# Editing a nanobody against a YCII-related protein

A lone tryptophan stands out in the target's binding site. It sits on a helix among methionines and alanines, near a glycine-rich loop. The target is a YCII-related domain-containing protein from Alphaproteobacteria, possibly just one domain of it, and the binder is a 126-residue nanobody. All structures and binding effects here came from computation, not experiment.

Target sequence: MAMKTFLALYMGSDTPMDPSSLSDETKTKGMAAWGQWMADHAAAVVDGGGPLGKTKKTGADGVSDIRNRVAGYVIVRAESHEAAAAMFENHPHFAIFPGDSVEIMERLPVPGQG

Starting nanobody: QVQLVESGGGLVQPGGSLRLSCAASGSISGIYVVGWYRQAPGKQRELVAHISNRGTTGYADSVKGRFTISRDNAKNTVYLQMNSLKPEDTAVYYCNELGGWIRDWLNGNGGGGRSWGQGTQVTVSS

In silico complex, binder last:
Amino acid sequence: MAMKTFLALYMGSDTPMDPSSLSDETKTKGMAAWGQWMADHAAAVVDGGGPLGKTKKTGADGVSDIRNRVAGYVIVRAESHEAAAAMFENHPHFAIFPGDSVEIMERLPVPGQG
Amino acid sequence: QVQLVESGGGLVQPGGSLRLSCAASGSISGIYVVGWYRQAPGKQRELVAHISNRGTTGYADSVKGRFTISRDNAKNTVYLQMNSLKPEDTAVYYCNELGGWIRDWLNGNGGGGRSWGQGTQVTVSS
Repeated sequence: MAMKTFLALYMGSDTPMDPSSLSDETKTKGMAAWGQWMADHAAAVVDGGGPLGKTKKTGADGVSDIRNRVAGYVIVRAESHEAAAAMFENHPHFAIFPGDSVEIMERLPVPGQG
Repeated sequence: QVQLVESGGGLVQPGGSLRLSCAASGSISGIYVVGWYRQAPGKQRELVAHISNRGTTGYADSVKGRFTISRDNAKNTVYLQMNSLKPEDTAVYYCNELGGWIRDWLNGNGGGGRSWGQGTQVTVSS
């Protein structure tokens, strides 16, 4: 089966997470769990991702500042959308850190691209 | 805080080989996945190879079959063996923890700081 590429977005809560509000125990457990997640899925990772900053929206009426709760991302390969979503079950983003969820979308092929 | 330092770059002819080293300042046991990245002038930095603490590897399509990543935990070093080098492999090469931005974020850098080394220049020209 051909592998498909997925964009996974780390979704935050209504309030941006502040690392200074986390206990040392939470930071230690979360960092270890995140590292372990990366190691467990190393063969599937295309882009290790990173945090994302504030959002500007450029639309027909010009540029404005908005908030869409996207806090970070990672890009992975999987055989199916279901398989990609399963990779993030119990992910430390929401299981240890106070993140909300991970939203996973296929990066669809662009026609004519090799 | 473990730092990663790149070395082994140089000038080679097309078809040549180089071995890059990514040396850790201490134990690499806490660095779960190490990646080699490259950045050519005017281009974005790209991941070319990575290796987990359990030896699982991954490669960008552009280097598969030509590059081999390996990890020597006793020497706290990750290597990138680059064979059959081409002019398009010319870049500054960096090593870093894959997903390591979480460490910077937890340490109060807001996740915007980058713990990148100087890199090592690889130049492939005839």

Residues are numbered sequentially along each chain, not by an antibody scheme. At the start, the binder's CDR1 and CDR2 lay against the target's helical stretch from Gly35 to Ala43, while CDR3 reached around target Trp34 and nearby loops. Each step edited the current lead, the best design up to that point, and was compared with it.

## Step 1: W105I

W105I, in CDR3, was expected to enhance affinity, and the variant became the current lead. The tryptophan had rested on target Met17 and Pro19, whereas isoleucine met Pro51. A smaller aliphatic side chain may have fitted more easily beside that loop while keeping the contact nonpolar.

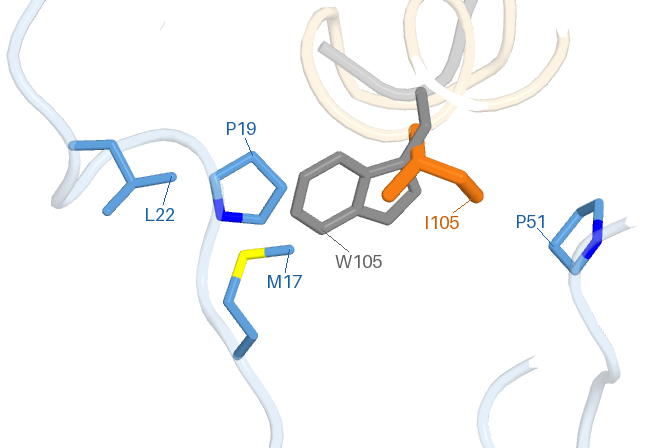
W105I near target Met17, Pro19 and Pro51, with the old side chain in gray, the new one in orange and target residues in blue. The close-ups each come from a single predicted structure, whose polar contacts are dashed; the text counts only contacts that most of the models share.

## Step 2: G58Y/L98V/N107Q

With G58Y/L98V/N107Q, predicted binding improved, and all three edits were carried forward. In CDR2, Tyr58 reached target Val46, where glycine had made no lasting contact. In CDR3, Val98 kept the leucine's contact with target Met38 but gave up Val45 and Gly48, and position 107 stayed clear of the target. Binder His50 also gained a hydrogen bond to the backbone of target Val45. Because the edits came together, none can be credited individually.

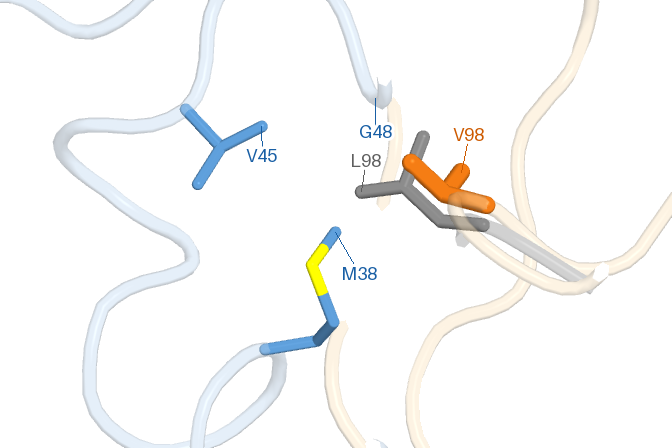
L98V beside target Met38, Val45 and Gly48.

## Step 3: S52K

S52K ranked far lower and was discarded. The CDR2 serine had sat against target Ala39, and the model could not place the lysine variant reliably. There was probably too little room against the helix for a long, charged side chain.

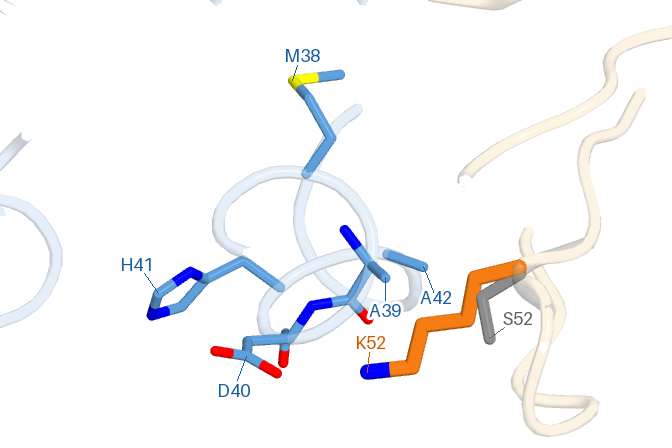
S52K laid onto the earlier pose, near target Met38, Ala39 and Ala42.

## Step 4: T56I

T56I left predicted binding essentially unchanged, so threonine stayed. Both side chains at this CDR2 position lay against target Ala42 and Ala43. They branch in the same way, and the threonine hydroxyl apparently mattered little on this nonpolar patch.

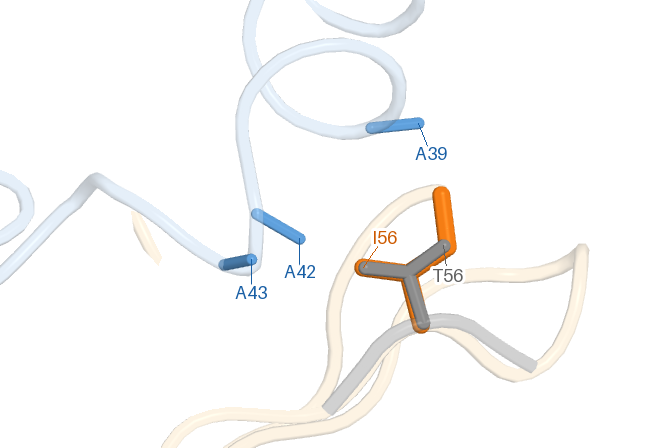
T56I beside target Ala39, Ala42 and Ala43.

## Step 5: I105L

I105L was predicted to be harmless but no help, and isoleucine was retained. Leucine only grazed target Pro19 and Pro51, where isoleucine had rested on Pro51, and binder Leu106 lost a backbone hydrogen bond to target Lys27. Moderate size may have mattered more at position 105 than exact shape.

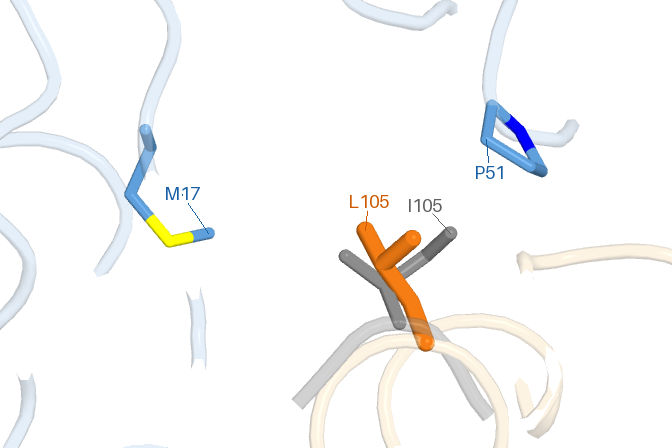
I105L near target Met17 and Pro51.

## Step 6: R54K

The R54K variant ranked about level with the current lead and was not adopted. In CDR2, arginine had formed a salt bridge with target Asp40, while lysine merely brushed Gln36. That particular bridge therefore seemed dispensable, at least with the positive charge preserved.

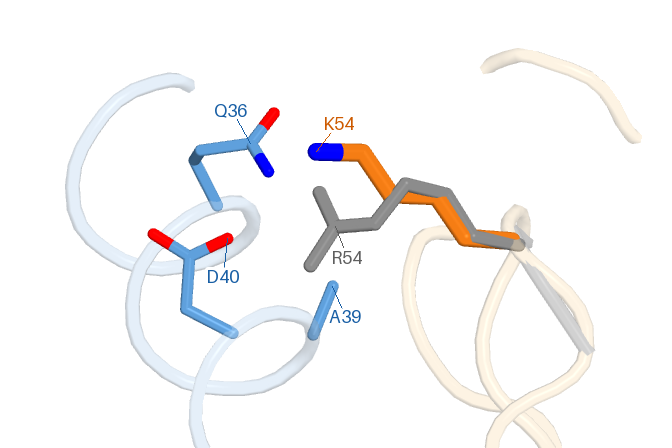
R54K near target Gln36, Ala39 and Asp40.

## Step 7: L106E

L106E made the nanobody far less likely to bind, by the model, and was rejected. The CDR3 leucine had lain against target Met31 and Phe97, with a backbone hydrogen bond to Lys27. Glutamate kept Phe97 and hydrogen-bonded to target Trp34 and His93, but contacts shifted elsewhere and binder Arg54 lost its salt bridge. The new hydrogen bonds probably could not repay the cost of putting a charge among nonpolar side chains.

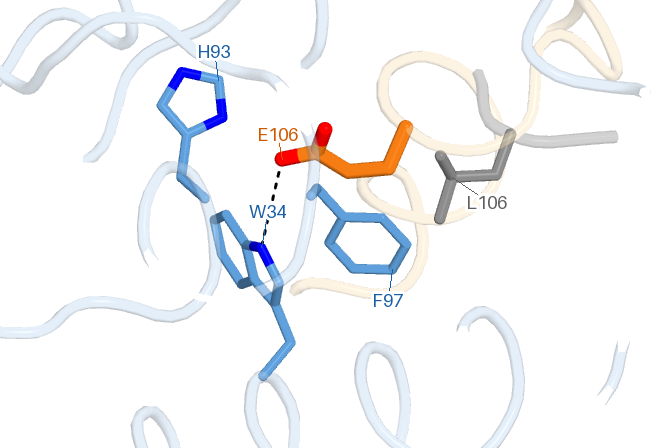
L106E near target Trp34, His93 and Phe97, with the old binder laid onto the new pose.

## Step 8: R103Y

R103Y was expected to reduce affinity, so arginine remained in this CDR3 position. Both residues leaned on target Met31, and the contacts do not explain the difference.

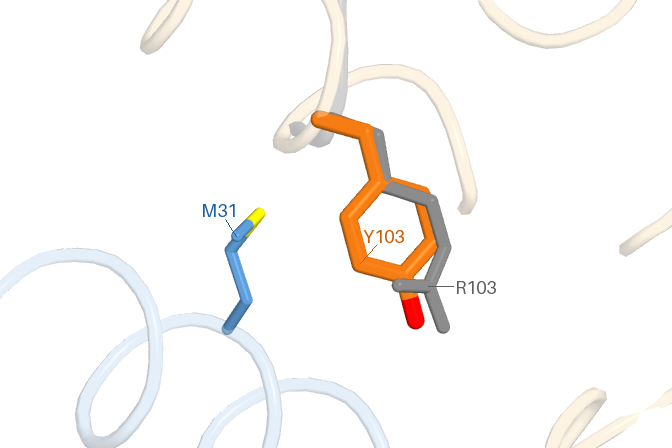
R103Y beside target Met31.

## Step 9: W101V

Predicted binding fell with W101V, which was dropped. The CDR3 tryptophan had nestled among target Tyr10, Trp34, Gly49, Gly50 and Pro51, hydrogen-bonding to the backbone of Gly48 and Gly49. Valine retained only Pro51. Glycines leave their backbone exposed, which likely suited a broad, flat ring with a hydrogen-bond donor, and valine offers neither feature.

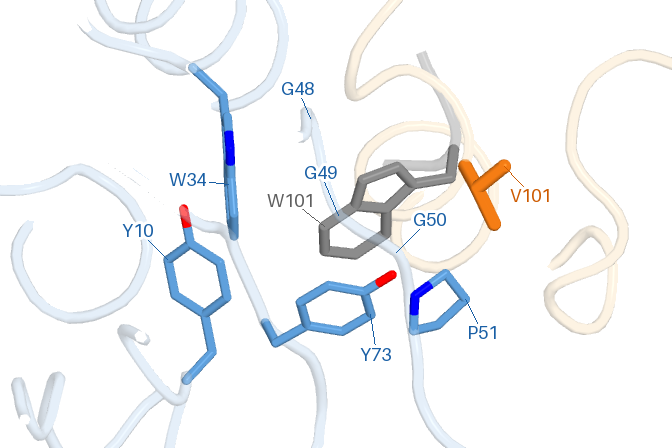
W101V among target Tyr10, Trp34, Gly48 to Pro51, and Tyr73.

## Step 10: R54I

R54I ranked lower and was set aside. The salt bridge to target Asp40 disappeared, and isoleucine found no stable contact in its place. Since lysine had also lost the bridge without penalty, the useful feature was plausibly a positive charge or a long, polar side chain near this acidic spot.

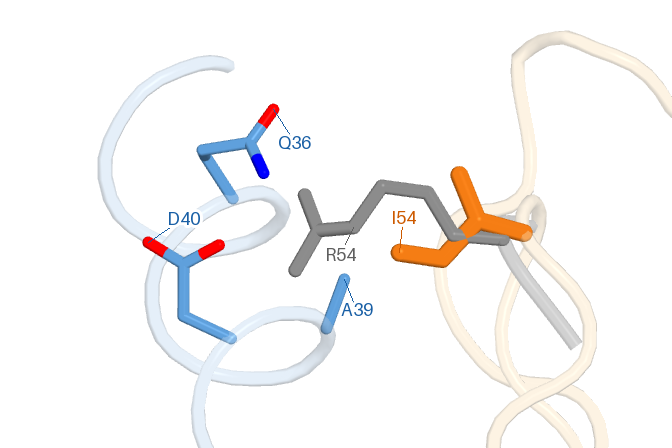
R54I near target Gln36, Ala39 and Asp40.

## Step 11: G99F

G99F was predicted to be very harmful and was not kept. The CDR3 glycine had only skimmed target Met38 and Gly48, and the variant gave no dependable complex. Light contact need not mean spare room: a phenyl ring may have crowded the target or disturbed a loop shape that relied on glycine.

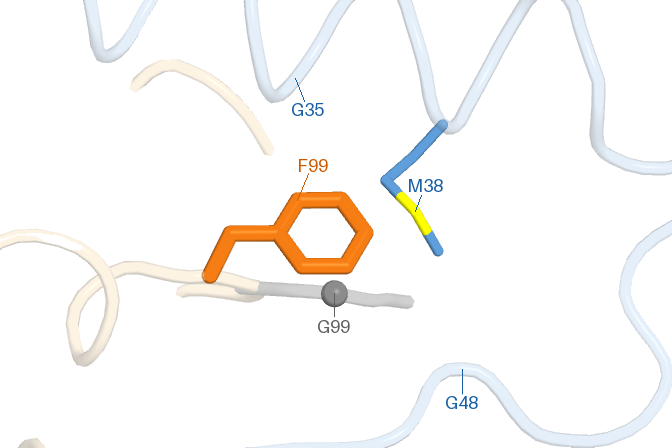
G99F near target Gly35, Met38 and Gly48.

## Step 12: V33W

With V33W, predicted binding dropped sharply, and the current lead stood. The CDR1 valine had fitted against target Met38 and Ala39, but the tryptophan variant's position on the target was uncertain. The large ring was probably too bulky for this close approach to the helix.

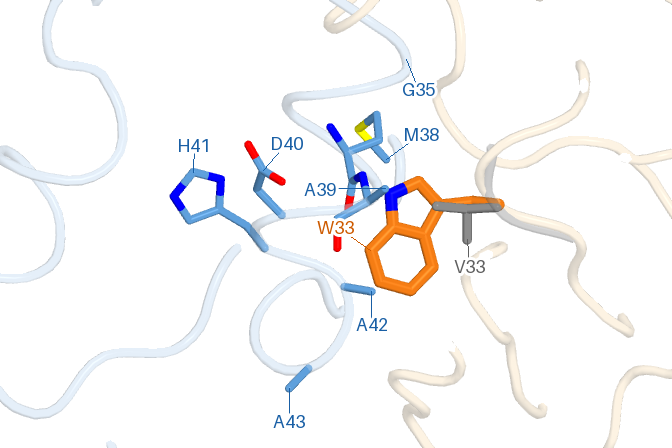
V33W laid onto the earlier pose, along target Gly35 and Met38 to Ala43.

## Step 13: Q107K

Q107K made no appreciable difference to predicted binding, and glutamine stayed. Neither residue at this CDR3 position held a contact with the target, which may be why the added charge was tolerated.

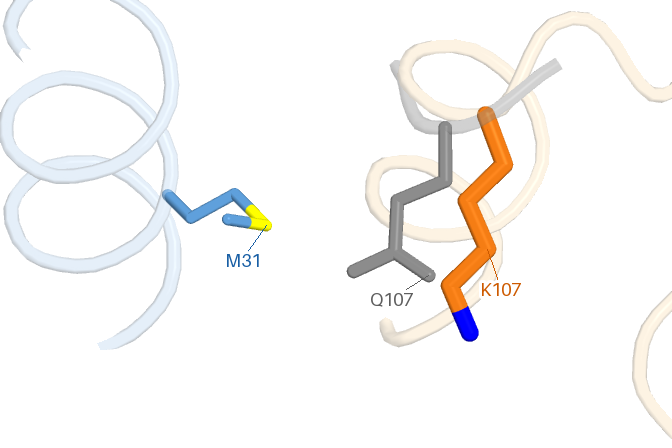
Q107K near target Met31.

## Step 14: V33I

V33I was expected to reduce affinity and went no further. Isoleucine kept target Met38 but exchanged Ala39 for Ala42. Taken with the tryptophan result, this suggested a tight size limit, where even one extra carbon disturbed the fit.

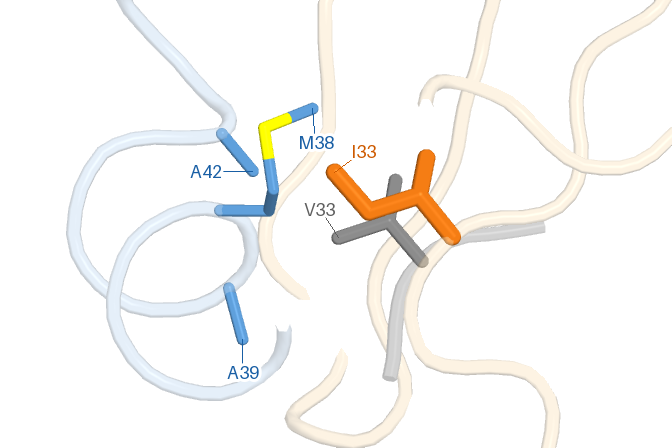
V33I beside target Met38, Ala39 and Ala42.

## Step 15: Y32W

The Y32W variant was less likely to bind, by the model, so tyrosine was retained. In CDR1 it had lain along target Gly35, Gln36 and Ala39, whereas tryptophan shifted to Met31 and Gly35. Binder Val33 lost target Ala39 too, and binder Leu106 lost its hydrogen bond to target Lys27. The wider ring may have unsettled the nanobody's seating on the helix.

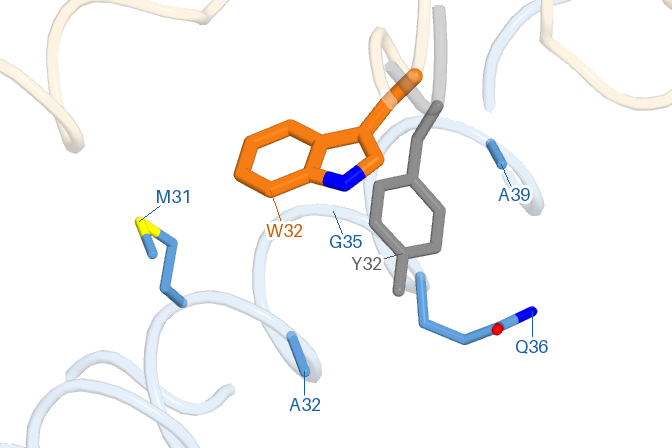
Y32W beside target Met31, Gly35, Gln36 and Ala39.

## Step 16: R54S/T56W/G99N

R54S/T56W/G99N ranked far lower, and none of the edits was kept. No trustworthy pose emerged. The set removed the charge facing target Asp40, put a large ring opposite Ala42 and Ala43, and added a side chain near Met38 and Gly48. Any of these could have contributed.

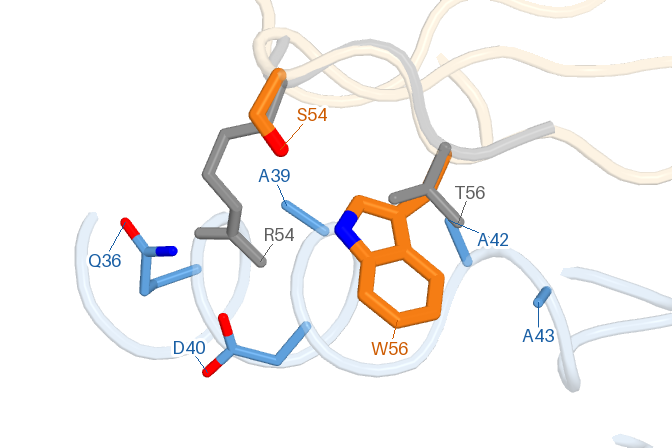
R54S/T56W laid onto the earlier pose, near target Asp40, Ala42 and Ala43.

## Step 17: V33P/H50N/L106P

V33P/H50N/L106P was predicted to be strongly harmful and was discarded. The model could not settle on a complex. Binder Val33 and Leu106 had made nonpolar contacts, and His50 in CDR2 had hydrogen-bonded to the backbone of target Ala42 and Val45. Prolines constrain the backbone and asparagine has a shorter reach than histidine, but the effects could not be separated.

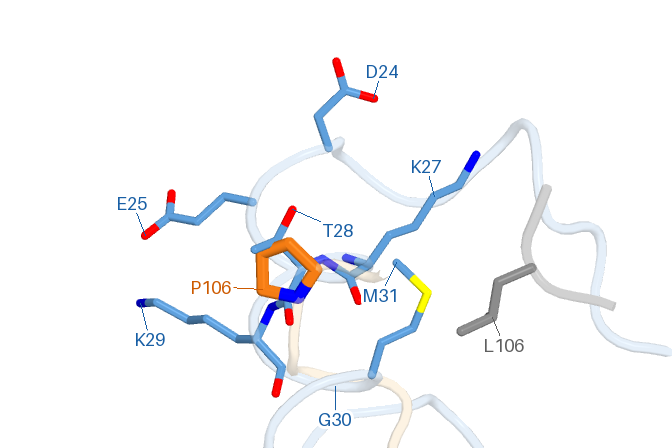
L106P laid onto the earlier pose, near target Lys27, Thr28 and Met31.

## Step 18: L106I

L106I improved predicted binding and became the current lead. Isoleucine kept target Met31 and Phe97 and lay against Lys27, in place of the backbone hydrogen bond. Binder Gln107 now reached target Met31, although binder His50 lost its hydrogen bond to target Ala42. Unlike glutamate, isoleucine preserved the nonpolar character, and its branching may have seated this part of CDR3 better.

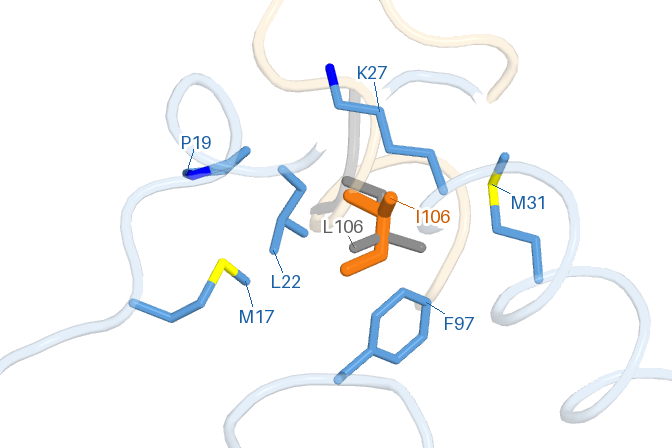
L106I among target Lys27, Met31 and Phe97.

## The resulting design

The best design overall carried G58Y/L98V/W105I/L106I/N107Q. It ranked far higher than the starting nanobody, and its interface was predicted with confidence.

Final nanobody: QVQLVESGGGLVQPGGSLRLSCAASGSISGIYVVGWYRQAPGKQRELVAHISNRGTTYYADSVKGRFTISRDNAKNTVYLQMNSLKPEDTAVYYCNEVGGWIRDIIQGNGGGGRSWGQGTQVTVSS

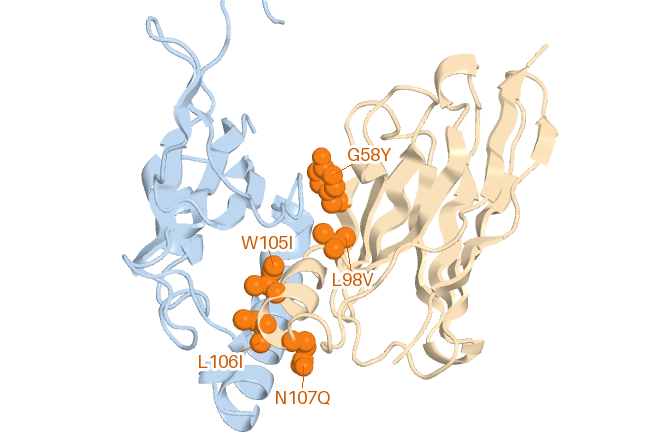
The final complex, with the target in pale blue, the binder in pale orange and side chains that differ from the start as orange spheres.

## What this target wants from a binder

The predictions favor a mostly nonpolar, closely fitted CDR3. Binder Trp101 supplies a flat ring and hydrogen bonding beside target Trp34 and the Gly48 to Pro51 loop, with binder Ile102 also against Trp34. Position 105 suits isoleucine or leucine near target Pro51, and position 106 suits isoleucine against target Met31 and Phe97. Arginine is preferred to tyrosine at 103.

Along the target's helix, they favor keeping binder Tyr32 and the compact Val33, Ser52 and Gly99, with threonine or isoleucine at 56. Position 54 prefers a basic residue, although the Asp40 salt bridge was not a steady feature of the final complex. Binder His50 bonds to the backbone of target Val45, Tyr58 covers Val46, Val98 meets Met38, and framework Asp61 pairs with Arg77, but none of these was tested alone.

The predictions argue against added bulk at binder positions 32, 33, 52 and 99, a small side chain at 101, an aliphatic one at 54 and a negative charge at 106.